# Substitutions in a minibinder directed against Thioesterase III

The target is Thioesterase III.

Target sequence: MSLSSVQLRVRGYHLDGYGHVNNARYLEFMEEGRWAFFDEHPSLMKELHDAGRAFVVVNLNIDYRAAAVQGDDLVIMTGIVEVGERSAICHHQIRRKDGQLVAKADLTFVLLDIRANKASPIEGHVRDTLASLTVEKSVFAD

Starting binder sequence: SLLREIRDIDPDPILVRIVMESDDFDAVEEAVSAAADAARAKFGPDVPIRVNIDITPGTYRDPDGRIRDVYIYEVRARPLTPEEQ

Computed backbone of the complex, before any changes:
């Protein structure tokens, strides 16, 4: 699937002293979304591993638009929105089940050559796979 | 053993910087929590904010004079502009 979807219910241990989900917890929710996304592409992940390469996050830009509170049901949507020469952009949106946007993020990752410890070009089958999974951000609102 | 600081700089009024030899997700979460708390204290708890996290490679000279490869995490927080909202 070109988008992953993870659902969770906010619990008391997610909350800060204001009774809102601690903003750092959204990083964990987004990470679960990325795991759900790439778990559907095991041959891609094996190809990277066998070539000594890995996706590595270099930037995350998160907009916190509304607080979530205990008992809220959240949906975390994750997908690829851009594939550049050496980097790609993963997008996240976190919404209440009524559709209200709680947070959204753009996550930039690179394809690291682990042995060289340097970014490598996104080319060939890896590029074709990421491009085939790429969607417009407008799809997240649907 | 590595440095961590918070300061108020323009255009990103709140900066938390962490220098680590390896990934430490707990330290990044603490930095995000600290930056967001500082932004809420400065601008109000209901103001939508943007948090940006940059992760870059760097080097650190330890007390023994050895150069170590590290990752520099820079966490910035600011209010969203009206146009961004």
């Amino acid at each position: 699937m070109s988008l992953s979807s993870v659902q969770l219910r906010v619990r008391g241990y997610h909350l800060d002293g204001y009774g809102h989900v601690n903003n750092a917890r959204y990083l964990e929710f987004m990470e679960e979304g990325r795991w759900a996304f790439f778990d559907e592409h095991p041959s891609l992940m094996k190809e990277l591993h066998d070539a000594g390469r890995a996706f590595v996050v270099v930037n995350l830009n998160i907009d916190y638009r509304a607080a979530a509170v205990q008992g809220d049901d959240l949906v975390i949507m994750t997908g690829i929105v851009e594939v550049g020469e050496r980097s790609a952009i993963c997008h996240h949106q976190i919404r209440r089940k009524d559709g209200q946007l709680v947070a959204k993020a753009d996550l930039t990752f690179v394809l690291l050559d682990i042995r060289a410890n340097k970014a490598s070009p996104i080319e060939g089958h890896v590029r074709d796979t990421l491009a085939s999974l790429t969607v417009e951000k407008s799809v997240f609102a649907d | 053993s590595l440095l961590r600081e918070i300061r108020d700089i323009d255009p990103d009024p709140i900066l938390v910087r962490i220098v680590m030899e390896s990934d430490d997700f707990d330290a990044v979460e603490e930095a995000v929590s600290a930056a967001a708390d500082a932004a809420r204290a400065k601008f109000g708890p209901d103001v939508p904010i943007r948090v940006n996290i940059d992760i870059t490679p760097g080097t650190y000279r330890d007390p023994d004079g050895r150069i170590r490869d590290v990752y520099i995490y820079e966490v910035r927080a600011r209010p969203l502009t009206p146009e961004e909202q």

Nothing here is measured in the laboratory: all structures and effects on binding are computed predictions.

## 1. Asn52His/Ile55Trp

Both positions lie in strand 3 of the binder. Asn52 hydrogen bonds to target Asn59 and Asn61, while Ile55 rests against target Val57 and Val58 and pairs with the backbone of Val58. The predicted effect on binding is unfavorable, so the starting design remains the current lead.

His52 keeps only the hydrogen bond to Asn61. Trp55 still touches Val58 but loses Val57 and the backbone pairing. The larger rings may disturb the fit between the two strands, though their individual effects cannot be separated.

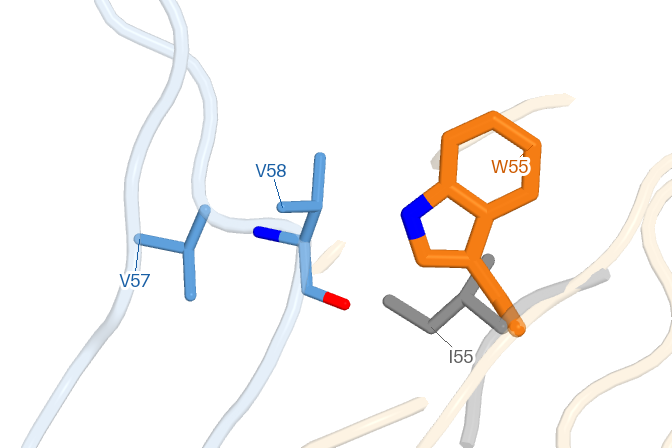
Ile55Trp beside target Val57 and Val58, with the old binder overlaid on the new pose, the old side chain in gray, the new one in orange and target residues in blue. These views use one predicted model apiece and draw its polar contacts as dashes; the text counts only contacts that most of the models share.

## 2. Val28Leu

Val28, in helix 1 of the binder, only grazes target Leu27. With Val28Leu, predicted binding moves neither up nor down, and the substitution is not kept. The longer leucine makes fuller contact with Leu27, but this added nonpolar contact appears insufficient to matter here.

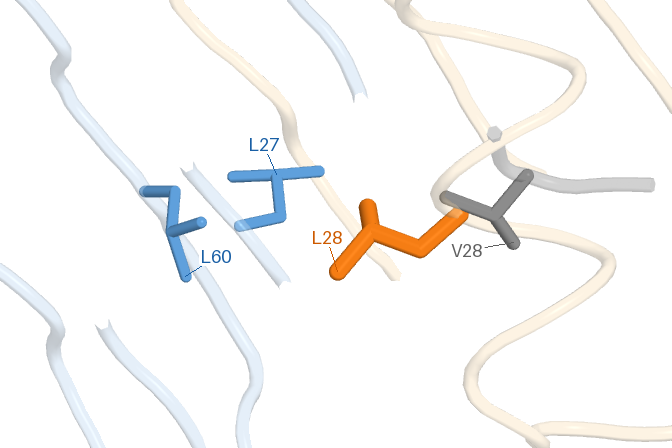
Val28Leu with target Leu27 and Leu60.

## 3. Glu29Leu/Ala35Gly

In helix 1, binder Glu29 lies against target Ala24 and Glu28, placing two negative charges close together. Binder Ala35 has no consistent contact with the target. Applied to this binder, the pair is predicted to be beneficial for binding, and the variant becomes the current lead.

Leu29 sits against target Leu27 and Glu28, Gly35 makes no lasting contact, and binder Ile53 loses its packing against target Leu60. Relief of charge repulsion is a plausible reason for the gain, although a contribution from the glycine cannot be excluded.

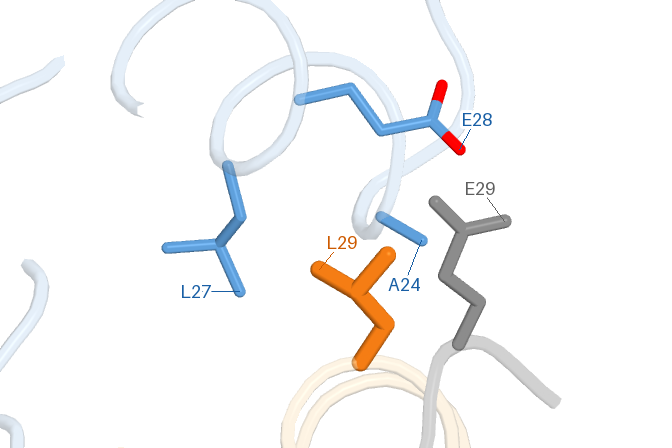
Glu29Leu with target Ala24, Leu27 and Glu28.

## 4. Val51Phe/Leu80Tyr

Binder Val51, in strand 3, pairs with the backbone of target Ile62 and touches Tyr64. Binder Leu80, in a loop, lies against target Asp63 and Arg65. The computed effect on binding is strongly unfavorable, and the variant is set aside.

Phe51 retains the valine's contacts, while Tyr80 hydrogen bonds to Arg65 and leaves Asp63. Despite some gains elsewhere, binder Ile49 and Arg50 lose their packing against target Tyr64 and Asn61, respectively. The phenylalanine may crowd its strand neighbors, but either substitution could be responsible.

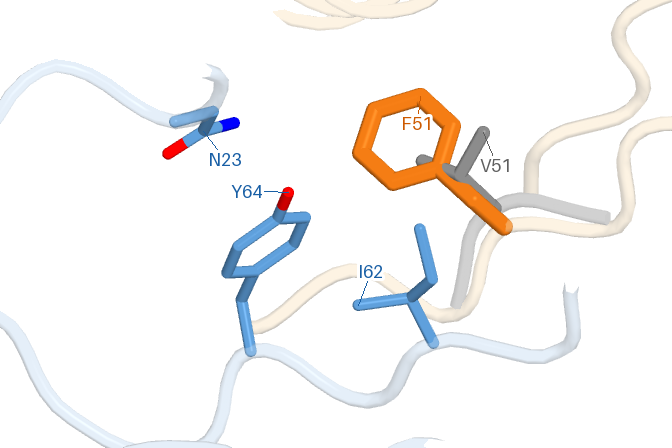
Val51Phe with target Asn23, Ile62 and Tyr64.

## 5. Leu29Met

Leu29 of the current lead contacts target Leu27 and Glu28. Predicted binding shows no clear shift with methionine, so leucine stays. Met29 reaches the same two residues, which suggests that uncharged side chains of similar size are interchangeable here.

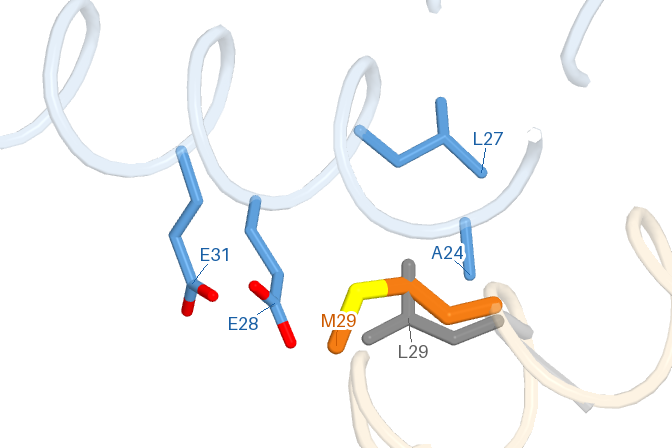
Leu29Met with target Ala24, Leu27, Glu28 and Glu31.

## 6. Asp23Arg/Val28Leu

Binder Asp23, in a loop, makes marginal contact with target Val56, as binder Val28 now does with target Leu60. Together, the substitutions are predicted to benefit binding, and both pass into the current lead.

Arg23 lies along Val56 and hydrogen bonds to target Asn117, a use of both its long aliphatic stem and its polar tip. Leu28 meets a nonpolar patch of target Leu27, Val57 and Leu60, while binder Phe25 exchanges contacts with target Val57 and Leu107 for one with Glu28. Since Val28Leu alone is neutral in the starting design, the gain may come from the arginine or from the leucine in its new surroundings.

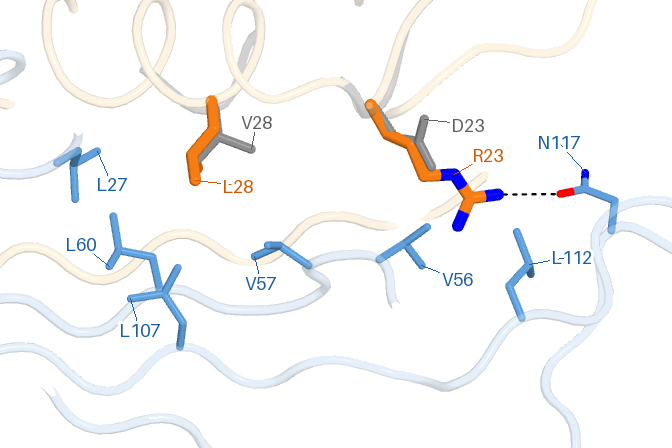
Asp23Arg/Val28Leu among target residues including Leu27, Val56, Val57, Leu60 and Asn117.

## 7. Pro63Glu

Pro63 occupies a binder loop with no persistent target contact. The predicted effect of glutamate on binding is essentially null, and proline is retained. Glu63 likewise finds no partner on the target, which probably explains the indifference.

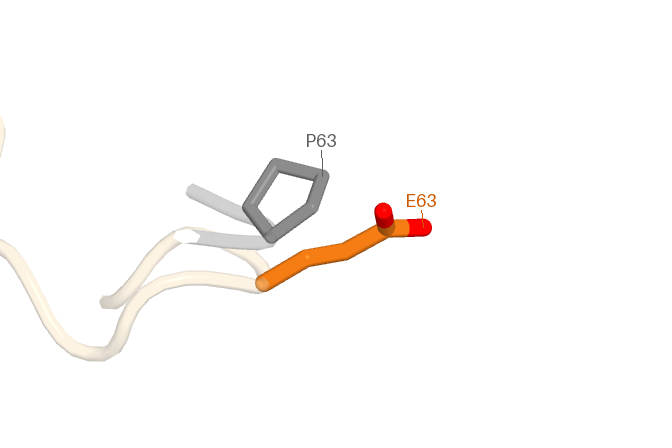
Pro63Glu, with no target residue near enough to draw.

## 8. Asp54Ile/Tyr71Trp

Binder Asp54, in strand 3, hydrogen bonds to target Asn59, and Tyr71, in strand 4, brushes target Asn117. Modelled binding stays about level, leaving the current lead unchanged.

Ile54 only skims target Val58 and Asn59, and Trp71 remains peripheral. The hydrogen bonds from binder positions 53 and 54 to Asn59 disappear, as does that from Arg23 to Asn117. New ones from binder Asn52 to the target Leu60 backbone and from binder Gln85 to target Arg65 may compensate.

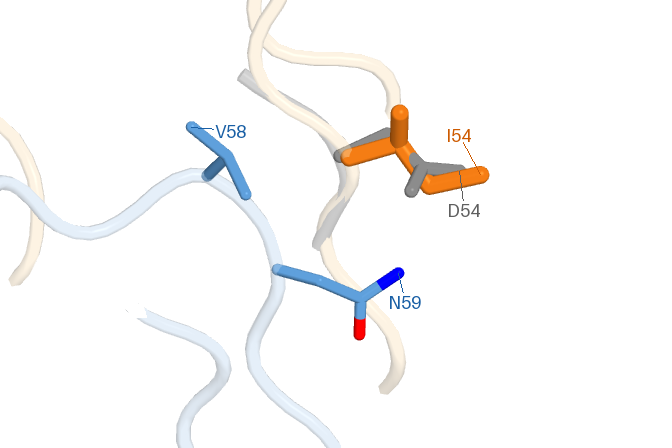
Asp54Ile with target Val58 and Asn59.

## 9. Arg50Lys/Ile53Val

In strand 3, binder Arg50 lies against target Asn61 and Asp63 and forms a salt bridge with the latter. Binder Ile53 packs and pairs with target Leu60 and makes a backbone hydrogen bond to Asn59. In this binder, the two substitutions are predicted to be neutral for binding, and neither is adopted.

Lys50 keeps the salt bridge without the packing, and Val53 keeps the isoleucine's contacts. These conservative changes probably succeed in preserving what matters: a positive charge and a branched nonpolar side chain suited to a strand.

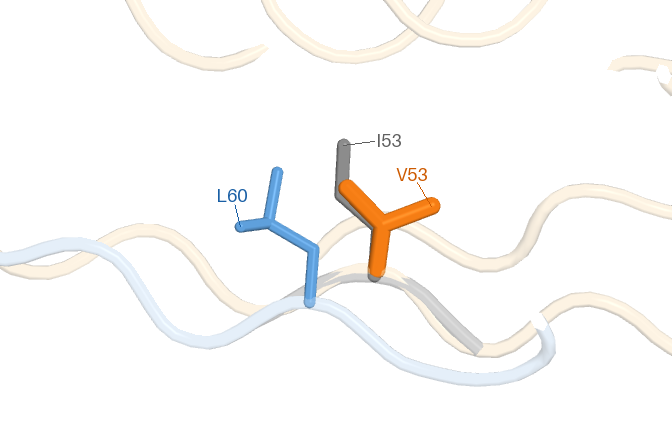
Ile53Val with target Leu60.

## 10. Asp10Ala

Binder Asp10 sits in a loop and does not steadily engage the target. Alanine has no appreciable effect on computed binding and is not carried forward. It makes no regular contact either, so the charge here seems to matter little.

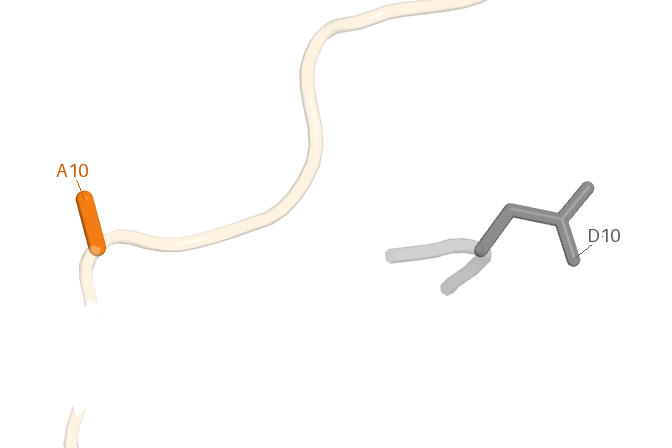
Asp10Ala, with the old binder overlaid on the new pose and no target residue close enough to show.

## 11. Leu28Phe/Ile49Val

Binder Leu28 contacts target Leu27, Val57 and Leu60. Binder Ile49, in strand 3, rests against target Tyr64 and pairs with its backbone. Predicted binding moves downward with this pair, and the current lead stands.

Phe28 keeps Leu27 and Leu60 but loses Val57, whereas Val49 preserves both interactions with Tyr64. A rigid ring may fit the nonpolar patch less well than leucine, although the smaller side chain at position 49 could also contribute.

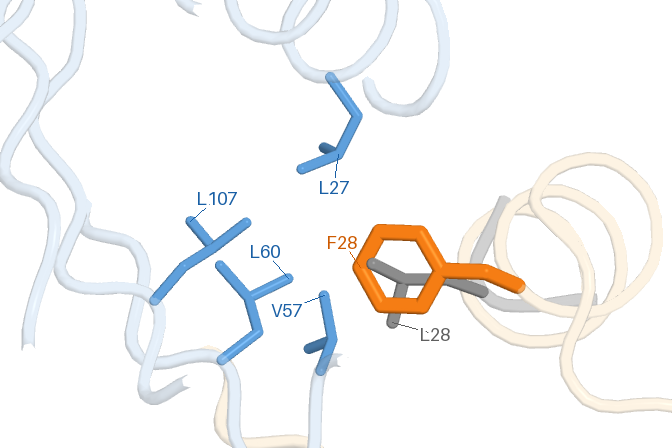
Leu28Phe with target Leu27, Val57, Leu60 and Leu107.

## 12. Val32Asp

Binder Val32, in helix 1, touches target Leu27. Applied to the current lead, Val32Asp is predicted to be neutral for binding, so valine remains.

Asp32 still touches Leu27 and adds packing and a hydrogen bond with target Tyr64, while binder Leu28 loses contact with Leu27. A carboxylate beside nonpolar residues is usually costly, and the hydrogen bond may offset that cost.

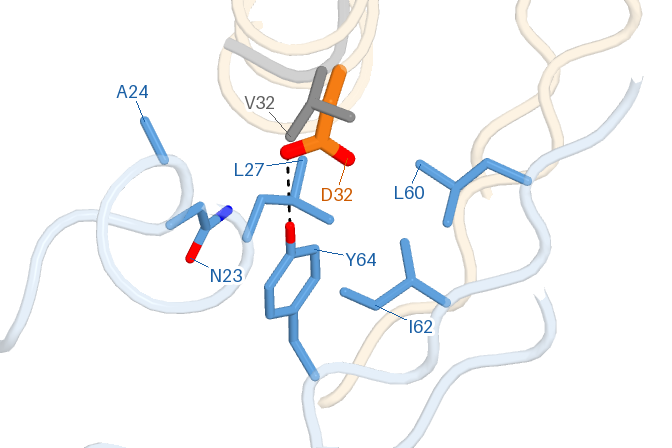
Val32Asp among target residues including Leu27, Leu60, Ile62 and Tyr64.

## 13. Ile49Tyr/Val51Arg

Binder Ile49 and Val51 both lie against target Tyr64 and pair with the backbones of Tyr64 and Ile62, respectively. The predicted effect on binding is strongly unfavorable, and both substitutions are discarded.

Tyr49 and Arg51 retain those interactions and each hydrogen bonds to target Asn23, with Arg51 also bonding to Tyr64. Binder Pro48 loses contact with target Arg65, but the contacts alone do not explain so large a decline. Fitting bulkier, more polar groups here and stripping them of water may cost more than the new bonds return.

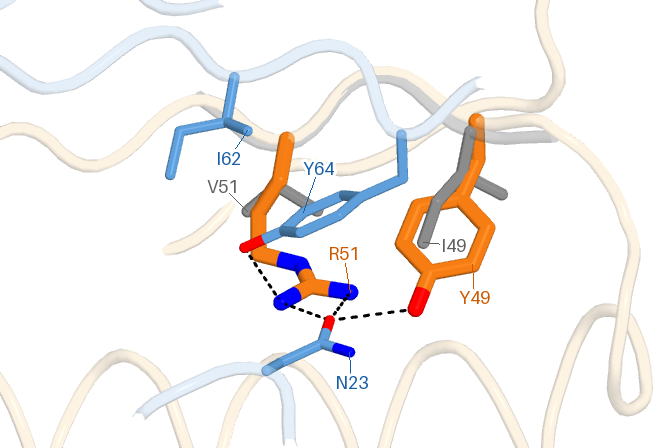
Ile49Tyr/Val51Arg with target Asn23, Ile62 and Tyr64.

## 14. Pro13Glu

Pro13 lies in a binder loop without sustained target contact. With Pro13Glu, predicted binding moves upward, and this variant becomes the current lead.

Glu13 makes no steady contact itself. Elsewhere, binder Val32 reaches target Leu60, and binder Asp37 and Asn52 gain hydrogen bonds to target Asn23 and Asn61, respectively. Each of these also appears in neutral variants, so they do not account for the improvement. An indirect effect through loop geometry or overall charge is possible.

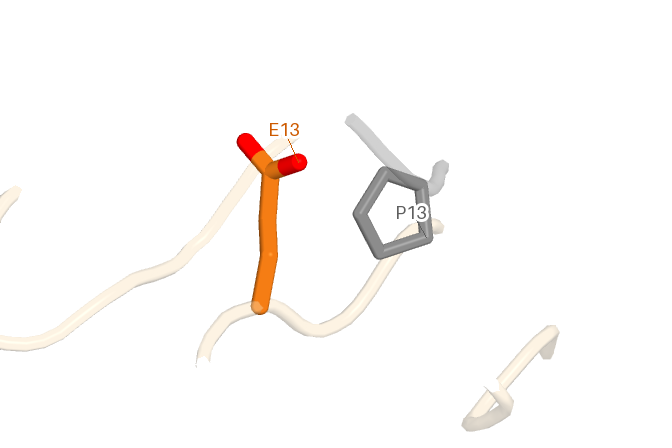
Pro13Glu, with the old binder overlaid on the new pose and no target residue within drawing range.

## 15. Leu29Ala

Binder Leu29 now contacts target Ala24, Leu27 and Glu28. Shortening it to alanine is predicted to be neutral for binding, and leucine is kept.

Ala29 only grazes Ala24 and Leu27, and several other contacts lapse, including the bond from binder Arg23 to target Asn117. The tolerance of both methionine and alanine suggests that avoiding a negative charge here matters more than size.

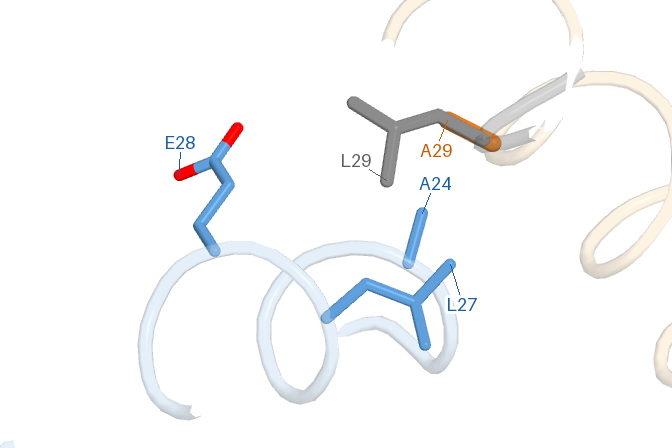
Leu29Ala with target Ala24, Leu27 and Glu28.

## 16. Phe25Ile/Ile49Arg

Binder Phe25, in helix 1, spans target Leu27, Glu28 and Glu31, while Ile49 packs and pairs with target Tyr64. The expected effect on binding is unfavorable, and the current lead is retained.

Ile25 reaches only Glu31. Arg49 keeps the Tyr64 interactions and hydrogen bonds to target Asn23, which loses its bonds to binder Asp37 and Arg40. Arg40 instead engages target Asp16 and Tyr18. Reduced coverage of the target helix, competition for Asn23, or both may underlie the decline.

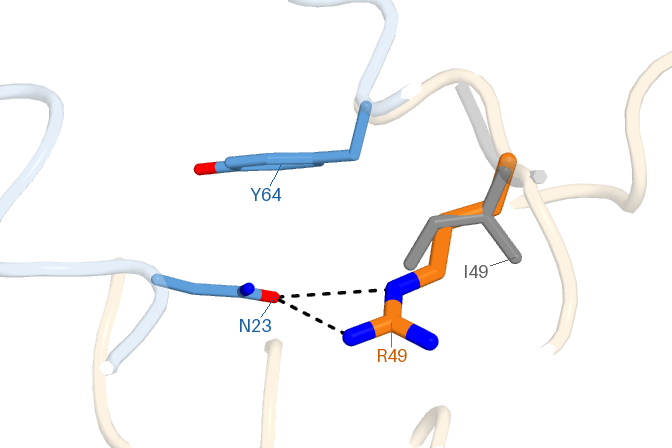
Ile49Arg with target Asn23 and Tyr64.

## The final design and the target's preferences

The best design is variant 14, which carries Pro13Glu/Asp23Arg/Val28Leu/Glu29Leu/Ala35Gly. Its interface is modelled with confidence, and its predicted binding is far better than that of the starting design.

Final binder sequence: SLLREIRDIDPDEILVRIVMESRDFDALLEAVSAGADAARAKFGPDVPIRVNIDITPGTYRDPDGRIRDVYIYEVRARPLTPEEQ

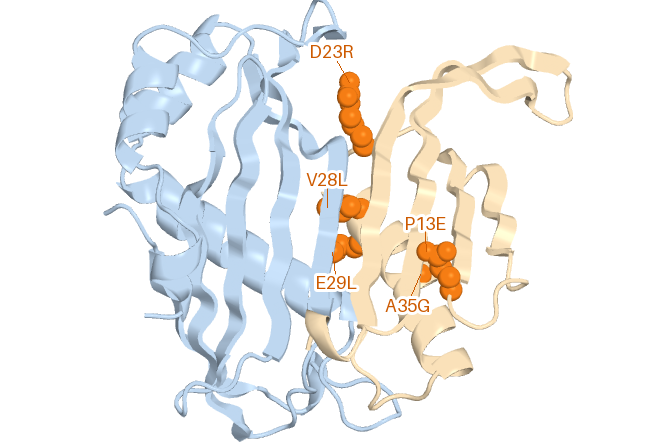
The final complex, with the target in pale blue, the binder in pale orange and side chains that differ from the start as orange spheres.

The predictions favor a binder whose strand 3 pairs, through positions 49, 51, 53 and 55, with the backbones of target Tyr64, Ile62, Leu60 and Val58. Branched nonpolar side chains appear to suit these positions: isoleucine at 49 and 55, valine at 51, and either at 53. Between them, arginine or lysine at 50 complements target Asp63, and Asn52 bonds to target Asn59 and Asn61, while Asp54 seems replaceable.

Helix 1 supplies the other main surface. The favored arrangement has phenylalanine at 25 across the target helix, leucine at 28 against target Val57 and Leu60, and an uncharged residue at 29, with valine or aspartate tolerated at 32. In the binder's loops, Arg23 belongs to a favorable pair, and Glu13 helps for reasons that remain unclear.

The predictions argue against a negative charge beside target Glu28 and against bulky replacements at binder positions 28, 49, 55 and especially 51, although these warnings rest on paired substitutions. Preserving the close fit of strand and helix appears more valuable than adding hydrogen bonds with larger side chains.